Scientist: The target is a DUF1896 family protein from Bacteroidales, and the site is a mostly helical surface with adjoining loops.

Its sequence is: MVHSKYYKELKQYLEDYHPNLVKDEEFITTRSELAQETFIECSREGMNIEECQNEVNEVLYSGLHFSLYQLVEDIIEEMNLSFSDKDKFIMQMFLLIQPIAEKYKLDDNFERTSEYDKLYTEISQHINQYIKDYELQ

The starting nanobody is: EVQLVESGGGLVQPGRSLTLSCAASGFISDSNFMGWYRQAPGKQRELVAAILNEYTAYADSVKGRFTISRDNAKNSIYLQMNSLRPEDTALYYCARDESSSVPIILVWGQGTQVTVSS

Structure prediction before any mutation:
């Protein structure tokens, strides 16, 4: 199947920031087709390329601007620890902190709220305790 | 609409083993987030084990004793619980992501009781 550039762009973004969505072909295809339709409509309305790209990005990445995975990665990177497989550890912590994260609305504005600092602290405390317990074994 | 049905709970003595099963009514794949949660009386529900793609993760209290696995052909996940302790007594729930939404939205089963007592 031939995939648009928006399909490829979204898939790469999900690989980096939303790994739980990267294999959801229906989601990626549907969203990328909507993005392509948005670009066509913006062009027909006479918007310049920058304006059209902004409209497309709002559609393509809607609800995806905040990444819980990236937050977990940032926290672990700040710990400056040696890992035999850091990417695996990051993914494991991403899975384990889901009960903490489910208490929050992780929409596109989340990083600008005081809830961001609260979530950061809760996840950091959880991961620090996990590492402490693991090292004692 | 996805439904989850847990089974395999029961009363067992400390040190023994149980296997919990969770059957999903809809298709599951490696890309689905799935997990086992438990809730003891008067406590909040806690994540015990999770699986996504090739990754598994466990709460510290069960690491080394519990194993989560997935069989996509049977639309099921399992929790092998070894060396059971009285503090493992709880209602065990299966959960999976509802859809490809962001944030992750979970659907839950009704739970299966595990009681570890002499």
């Amino acid at each position: 199947m031939v995939h648009s550039k928006y399909y490829k762009e979204l898939k790469q973004y999900l690989e980096d920031y939303h790994p739980n969505l990267v294999k959801d072909e229906e989601f990626i295809t549907t969203r990328s087709e909507l993005a392509q339709e948005t670009f066509i409509e913006c062009s027909r309305e006479g918007m310049n390329i920058e304006e059209c790209q902004n409209e497309v990005n709002e559609v393509l990445y809607s609800g995806l601007h905040f990444s819980l995975y990236q937050l977990v990665e940032d926290i672990i990177e700040e710990m400056n620890l040696s890992f035999s497989d850091k990417d695996k550890f990051i993914m494991q912590m991403f899975l384990l902190i889901q009960p903490i994260a489910e208490k929050y609305k992780l929409d596109d504005n989340f990083e600008r709220t005081s809830e961001y600092d609260k979530l950061y602290t809760e996840i950091s405390q959880h991961i620090n305790q996990y590492i402490k317990d693991y090292e004692l074994q | 609409e996805v439904q989850l049905v847990e089974s395999g709970g029961g009363l067992v003595q400390p040190g023994r083993s149980l296997t919990l099963s969770c059957a999903a009514s809809g298709f599951i794949s490696d890309s689905n987030f799935m997990g086992w949660y438990r809730q003891a009386p008067g406590k909040q529900r806690e994540l015990v084990a999770a699986i996504l793609n090739e990754y598994t993760a466990y709460a510290d209290s069960v690491k080394g004793r519990f194993t989560i696995s997935r069989d996509n052909a049977k639309n099921s996940i399992y929790l092998q619980m070894n060396s059971l302790r009285p503090e493992d007594t709880a209602l065990y729930y299966c959960a999976r992501d509802e859809s490809s939404s962001v944030p992750i939205i979970l659907v839950w089963g009704q739970g299966t009781q595990v009681t570890v007592s002499s």

How do they meet?

Colleague: The structures and binding outcomes here are all predicted, not measured. With each chain numbered sequentially, the binder's CDR2 lies along the target helix bearing Q92 and L95, CDR1 touches that helix and target K23, and CDR3 reaches target N20, D24 and F27. Framework residues contribute too.

Scientist: What does Y55L do in CDR2?

Colleague: Predicted affinity decreases. Binder Y55 rests against target K88 and M91, whereas the leucine variant cannot be placed reliably. The broad aromatic ring probably covers those long side chains better than leucine can.

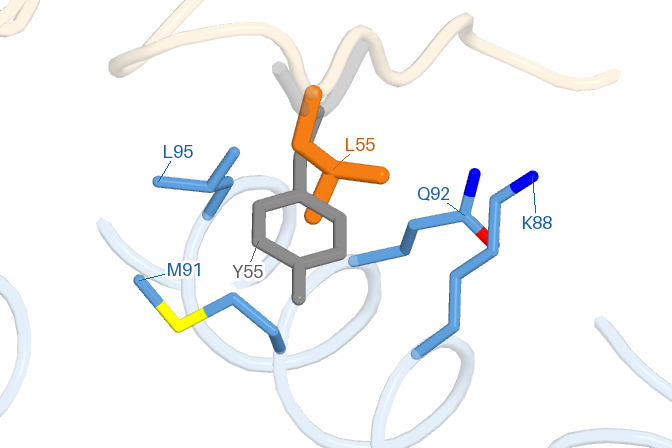
Y55L is shown near target K88, M91, Q92 and L95, with the old side chain gray, the new one orange and target residues blue. Only one of the repeated predictions is pictured each time, with dashes for its possible hydrogen bonds; only those that persist from model to model count as bonds in the text.

Scientist: And L52W, in the same loop?

Colleague: That is expected to be a weaker binder. The leucine fits against target N20 and L95, and with tryptophan no dependable arrangement emerges. The position may need leucine's particular shape.

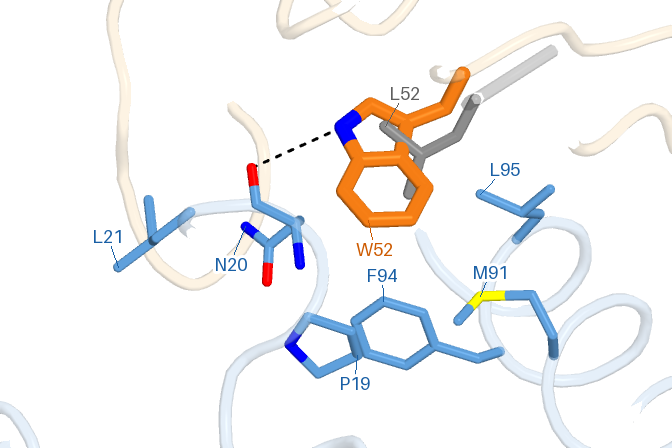
L52W is shown with target P19, N20, L21, M91, F94 and L95.

Scientist: What about S100I in CDR3?

Colleague: It is a predicted loss. Serine hydrogen-bonds to target D24 and touches F27. Isoleucine leans on target L21 and D24 but has no hydroxyl for that bond. Binder Y55 and I104 also lose touch with target K88 and N20, respectively, so the cost may be spread across the interface.

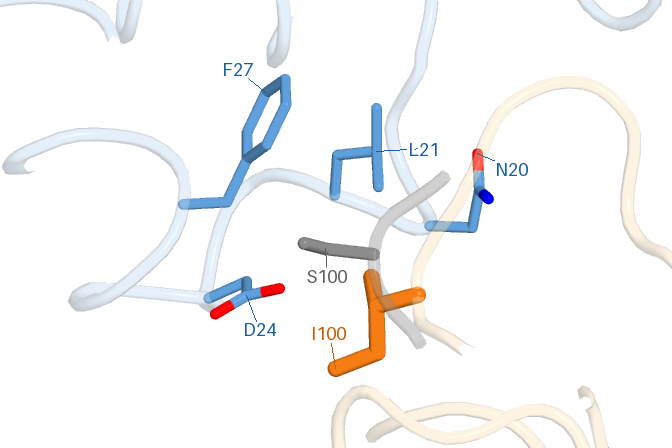
S100I appears beside target N20, L21, D24 and F27.

Scientist: How does I104L fare, further along CDR3?

Colleague: Predicted affinity decreases sharply. Isoleucine contacts target N20, while the leucine variant has no trustworthy placement. These side chains are the same size, so branching may matter, though the contact alone does not explain so large an effect.

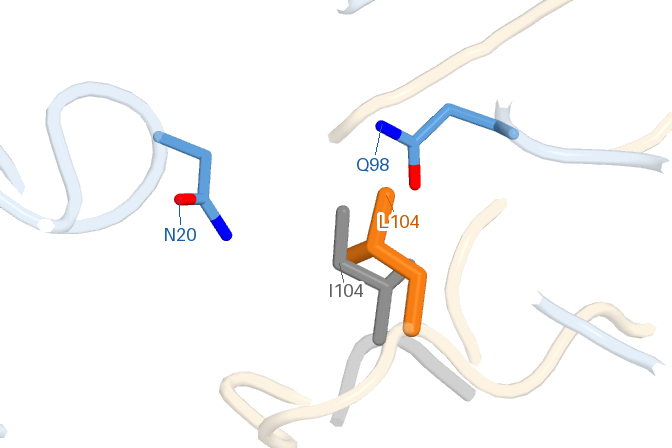
I104L is drawn with target N20 and Q98.

Scientist: What happens with N53S in CDR2?

Colleague: Predicted affinity is about unchanged. Asparagine only grazes target P19 and K23. Serine hydrogen-bonds to that lysine, but binder Y55 loses its contact with target K88, possibly offsetting any benefit.

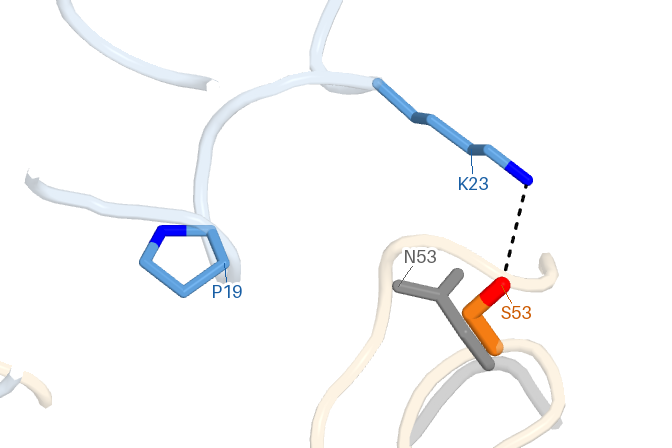
N53S is shown beside target P19 and K23.

Scientist: And N53D?

Colleague: The predicted effect is roughly neutral. Aspartate turns the glancing contact with target K23 into a salt bridge. Perhaps pairing the charges only repays the cost of taking them out of water. The starting design remains the current lead.

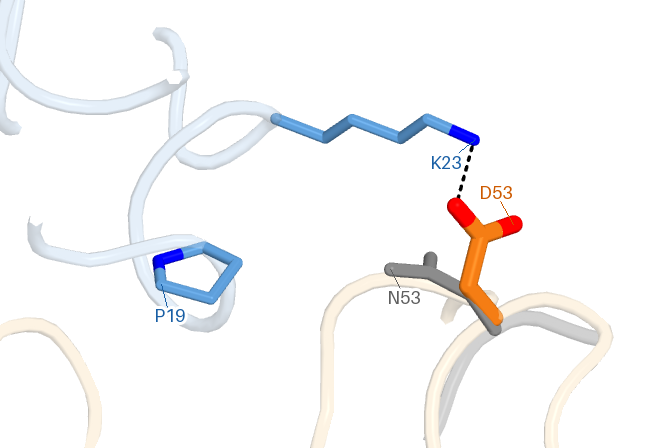
N53D is shown beside target P19 and K23.

Scientist: What does S100R do in CDR3?

Colleague: Expected affinity stays about level. Arginine still touches target D24 and F27, trading the hydrogen bond to D24 for a salt bridge with target E26, while binder Y55 leaves target K88. Considering isoleucine too, this acidic patch seems to prefer a polar partner.

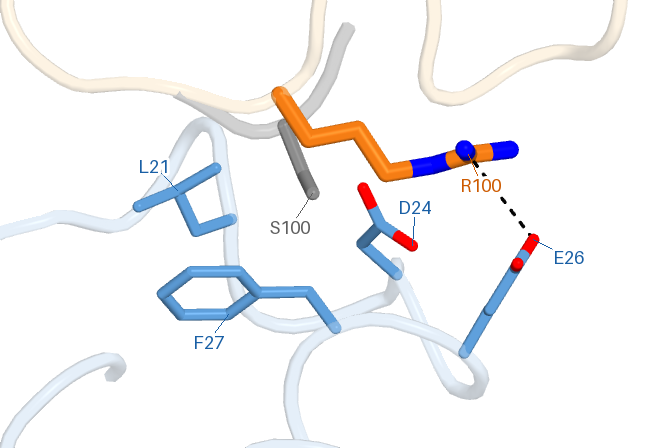
S100R appears with target L21, D24, E26 and F27.

Scientist: And V102G, also in CDR3?

Colleague: Predicted affinity increases, and this variant becomes the current lead. Valine lies against target L21 and L64, whereas glycine makes a backbone hydrogen bond to target N20. The backbone of binder S101 also bonds to that asparagine, and binder I104 reaches target F94. Binder Y55 and S100 give up packing against target K88 and D24, respectively. Glycine's flexibility plausibly lets the loop settle with its backbone against the target.

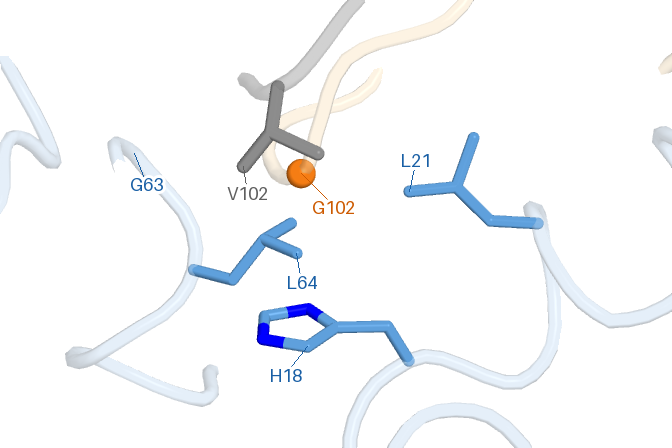
V102G is drawn with target H18, L21, G63 and L64.

Scientist: With G102 in place, what does L52M do in CDR2?

Colleague: It brings a large predicted loss. Leucine's contacts with target N20 and L95 give way to an uncertain binding arrangement. Methionine and tryptophan are both hydrophobic, which suggests that a compact, branched shape matters beyond greasiness.

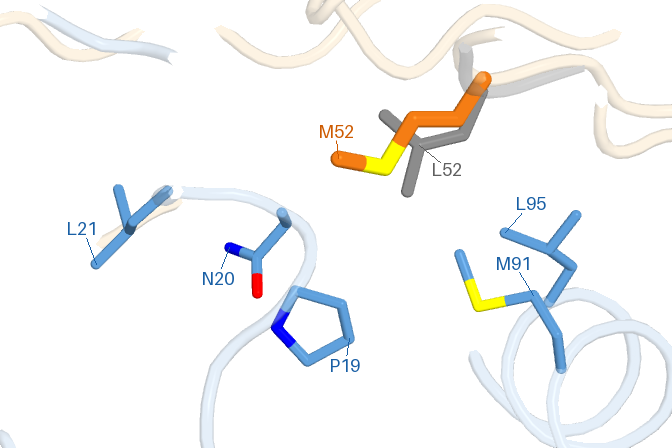
L52M, laid onto the earlier design's pose, is shown with target P19, N20, L21, M91 and L95.

Scientist: How about A57S in that loop?

Colleague: The predicted effect is strongly negative. Alanine's methyl group nestles among target Q92, L95 and L96, and the serine variant finds no convincing fit. A hydroxyl is probably costly to bury beside those leucines.

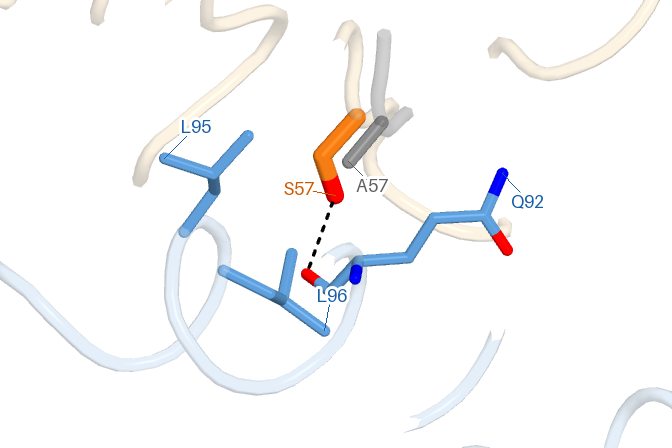
A57S appears with target Q92, L95 and L96.

Scientist: What comes of S101D in CDR3?

Colleague: It is expected to be a much weaker binder. Serine's backbone bonds to target N20, but with aspartate the complex is too uncertain to assign contacts. The added charge might repel target D24 or disturb the loop's shape.

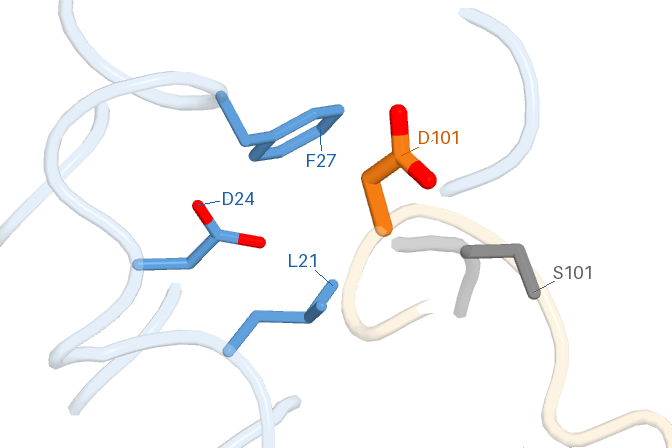
S101D is shown near target L21, D24 and F27.

Scientist: And E54Y in CDR2?

Colleague: Predicted affinity decreases steeply. Glutamate merely brushes target K23, yet the tyrosine variant lacks a reliable placement. Losing a favorable charge could contribute, but so light a contact explains little.

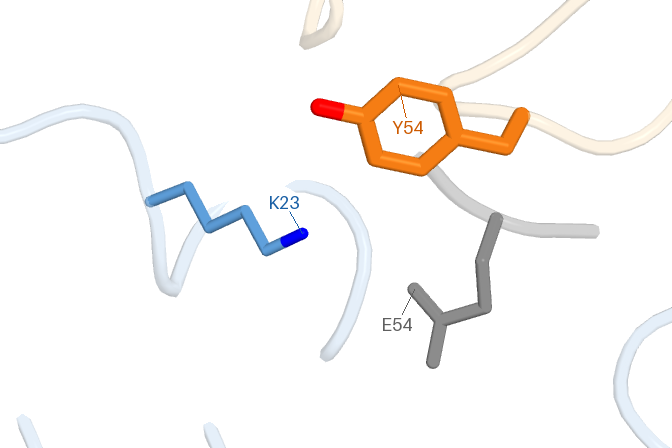
E54Y is drawn beside target K23.

Scientist: What about E54D?

Colleague: That is also a large predicted loss, again with no dependable arrangement. Aspartate keeps the negative charge, so charge alone cannot account for both variants. Glutamate's reach toward target K23, or its influence on loop shape, may matter.

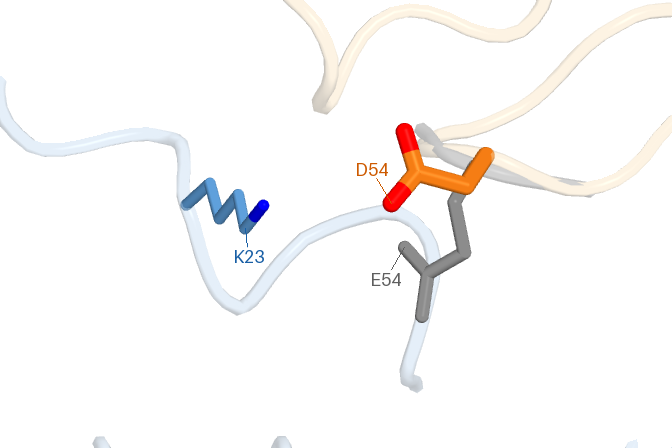
E54D is drawn beside target K23.

Scientist: What does N32R do in CDR1?

Colleague: It gives a predicted gain and joins V102G in the current lead. Asparagine has no consistent partner, while the longer, positive arginine forms a salt bridge with target D24. Binder D97 and the backbone of binder F33 gain hydrogen bonds to target N20, as binder S101 loses its own. Binder S100 leaves target D24 and F27 for a backbone bond to target R31. The benefit may come from both the charge pair and this rearrangement.

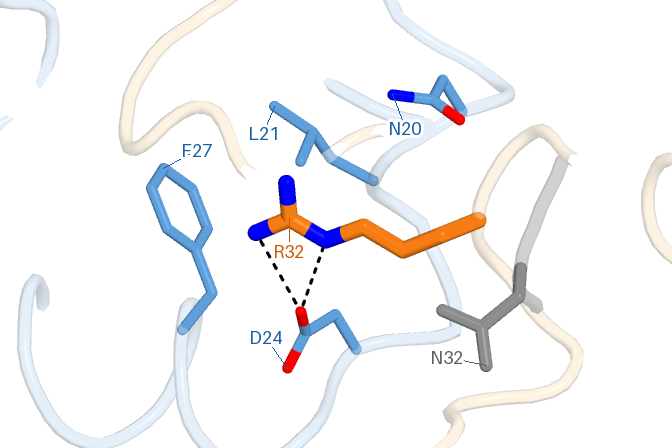
N32R appears with target N20, L21, D24 and F27.

Scientist: And R32T at that position?

Colleague: Against the current lead, the predicted effect is strongly negative. Short, uncharged threonine loses the salt bridge to target D24 and finds no lasting contact. Binder F33 and D97 lose their bonds to target N20, as does binder D60 to target Y134. New packing of binder Y37 on target P99 and binder D60 on target D133 apparently cannot compensate. Arginine seems to support the wider polar network.

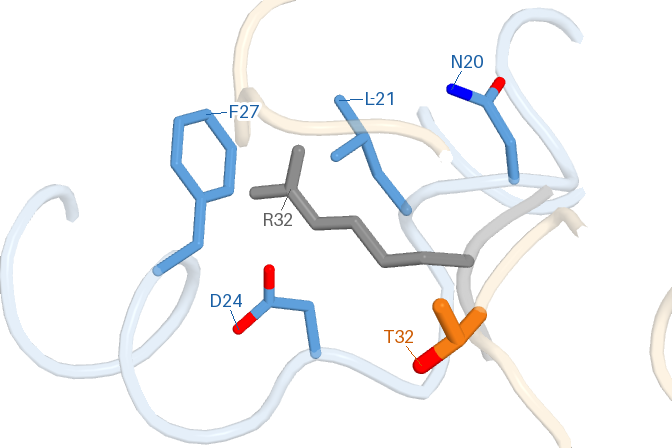
R32T appears with target N20, L21, D24 and F27.

Scientist: Which design comes out best overall?

Colleague: The N32R/V102G variant, which has a confidently modelled interface and is expected to be a much stronger binder than the starting design.

Its sequence is: EVQLVESGGGLVQPGRSLTLSCAASGFISDSRFMGWYRQAPGKQRELVAAILNEYTAYADSVKGRFTISRDNAKNSIYLQMNSLRPEDTALYYCARDESSSGPIILVWGQGTQVTVSS

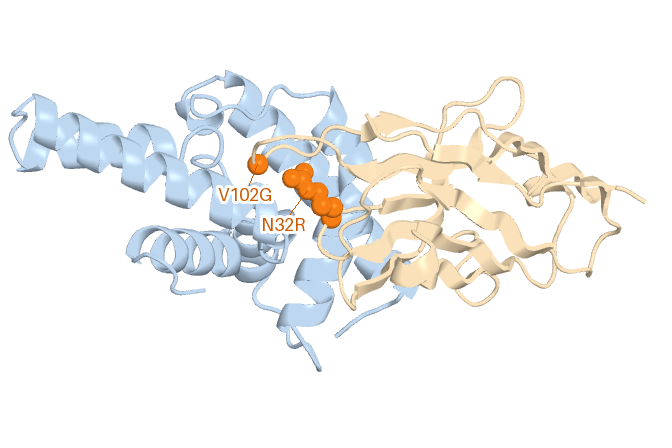
The whole final complex shows the target in pale blue and the binder in pale orange, with orange spheres marking N32R/V102G.

Scientist: So what does this target want from a binder?

Colleague: The predictions favor a closely fitted hydrophobic patch around target L95 and L96, supplied by binder F33, L47, A50, L52 and A57. Of these, only 52 and 57 are probed by edits, and they favor leucine and alanine. Binder position 55 prefers tyrosine to leucine beside target M91.

Next to that patch, they favor a polar network: arginine at binder position 32 paired with target D24, and hydrogen bonds from binder F33 and D97 to target N20. Glycine suits binder position 102, where in the final complex it bonds backbone to backbone with target G63.

On the binder, position 53 tolerates serine or aspartate, and 100 tolerates arginine, at least in the starting design, so a new salt bridge does not guarantee a predicted gain. The predictions argue against threonine at 32, a hydroxyl at 57, isoleucine at 100 and aspartate at 101. They also favor keeping binder L52, E54 and I104, where even conservative edits bring large predicted losses.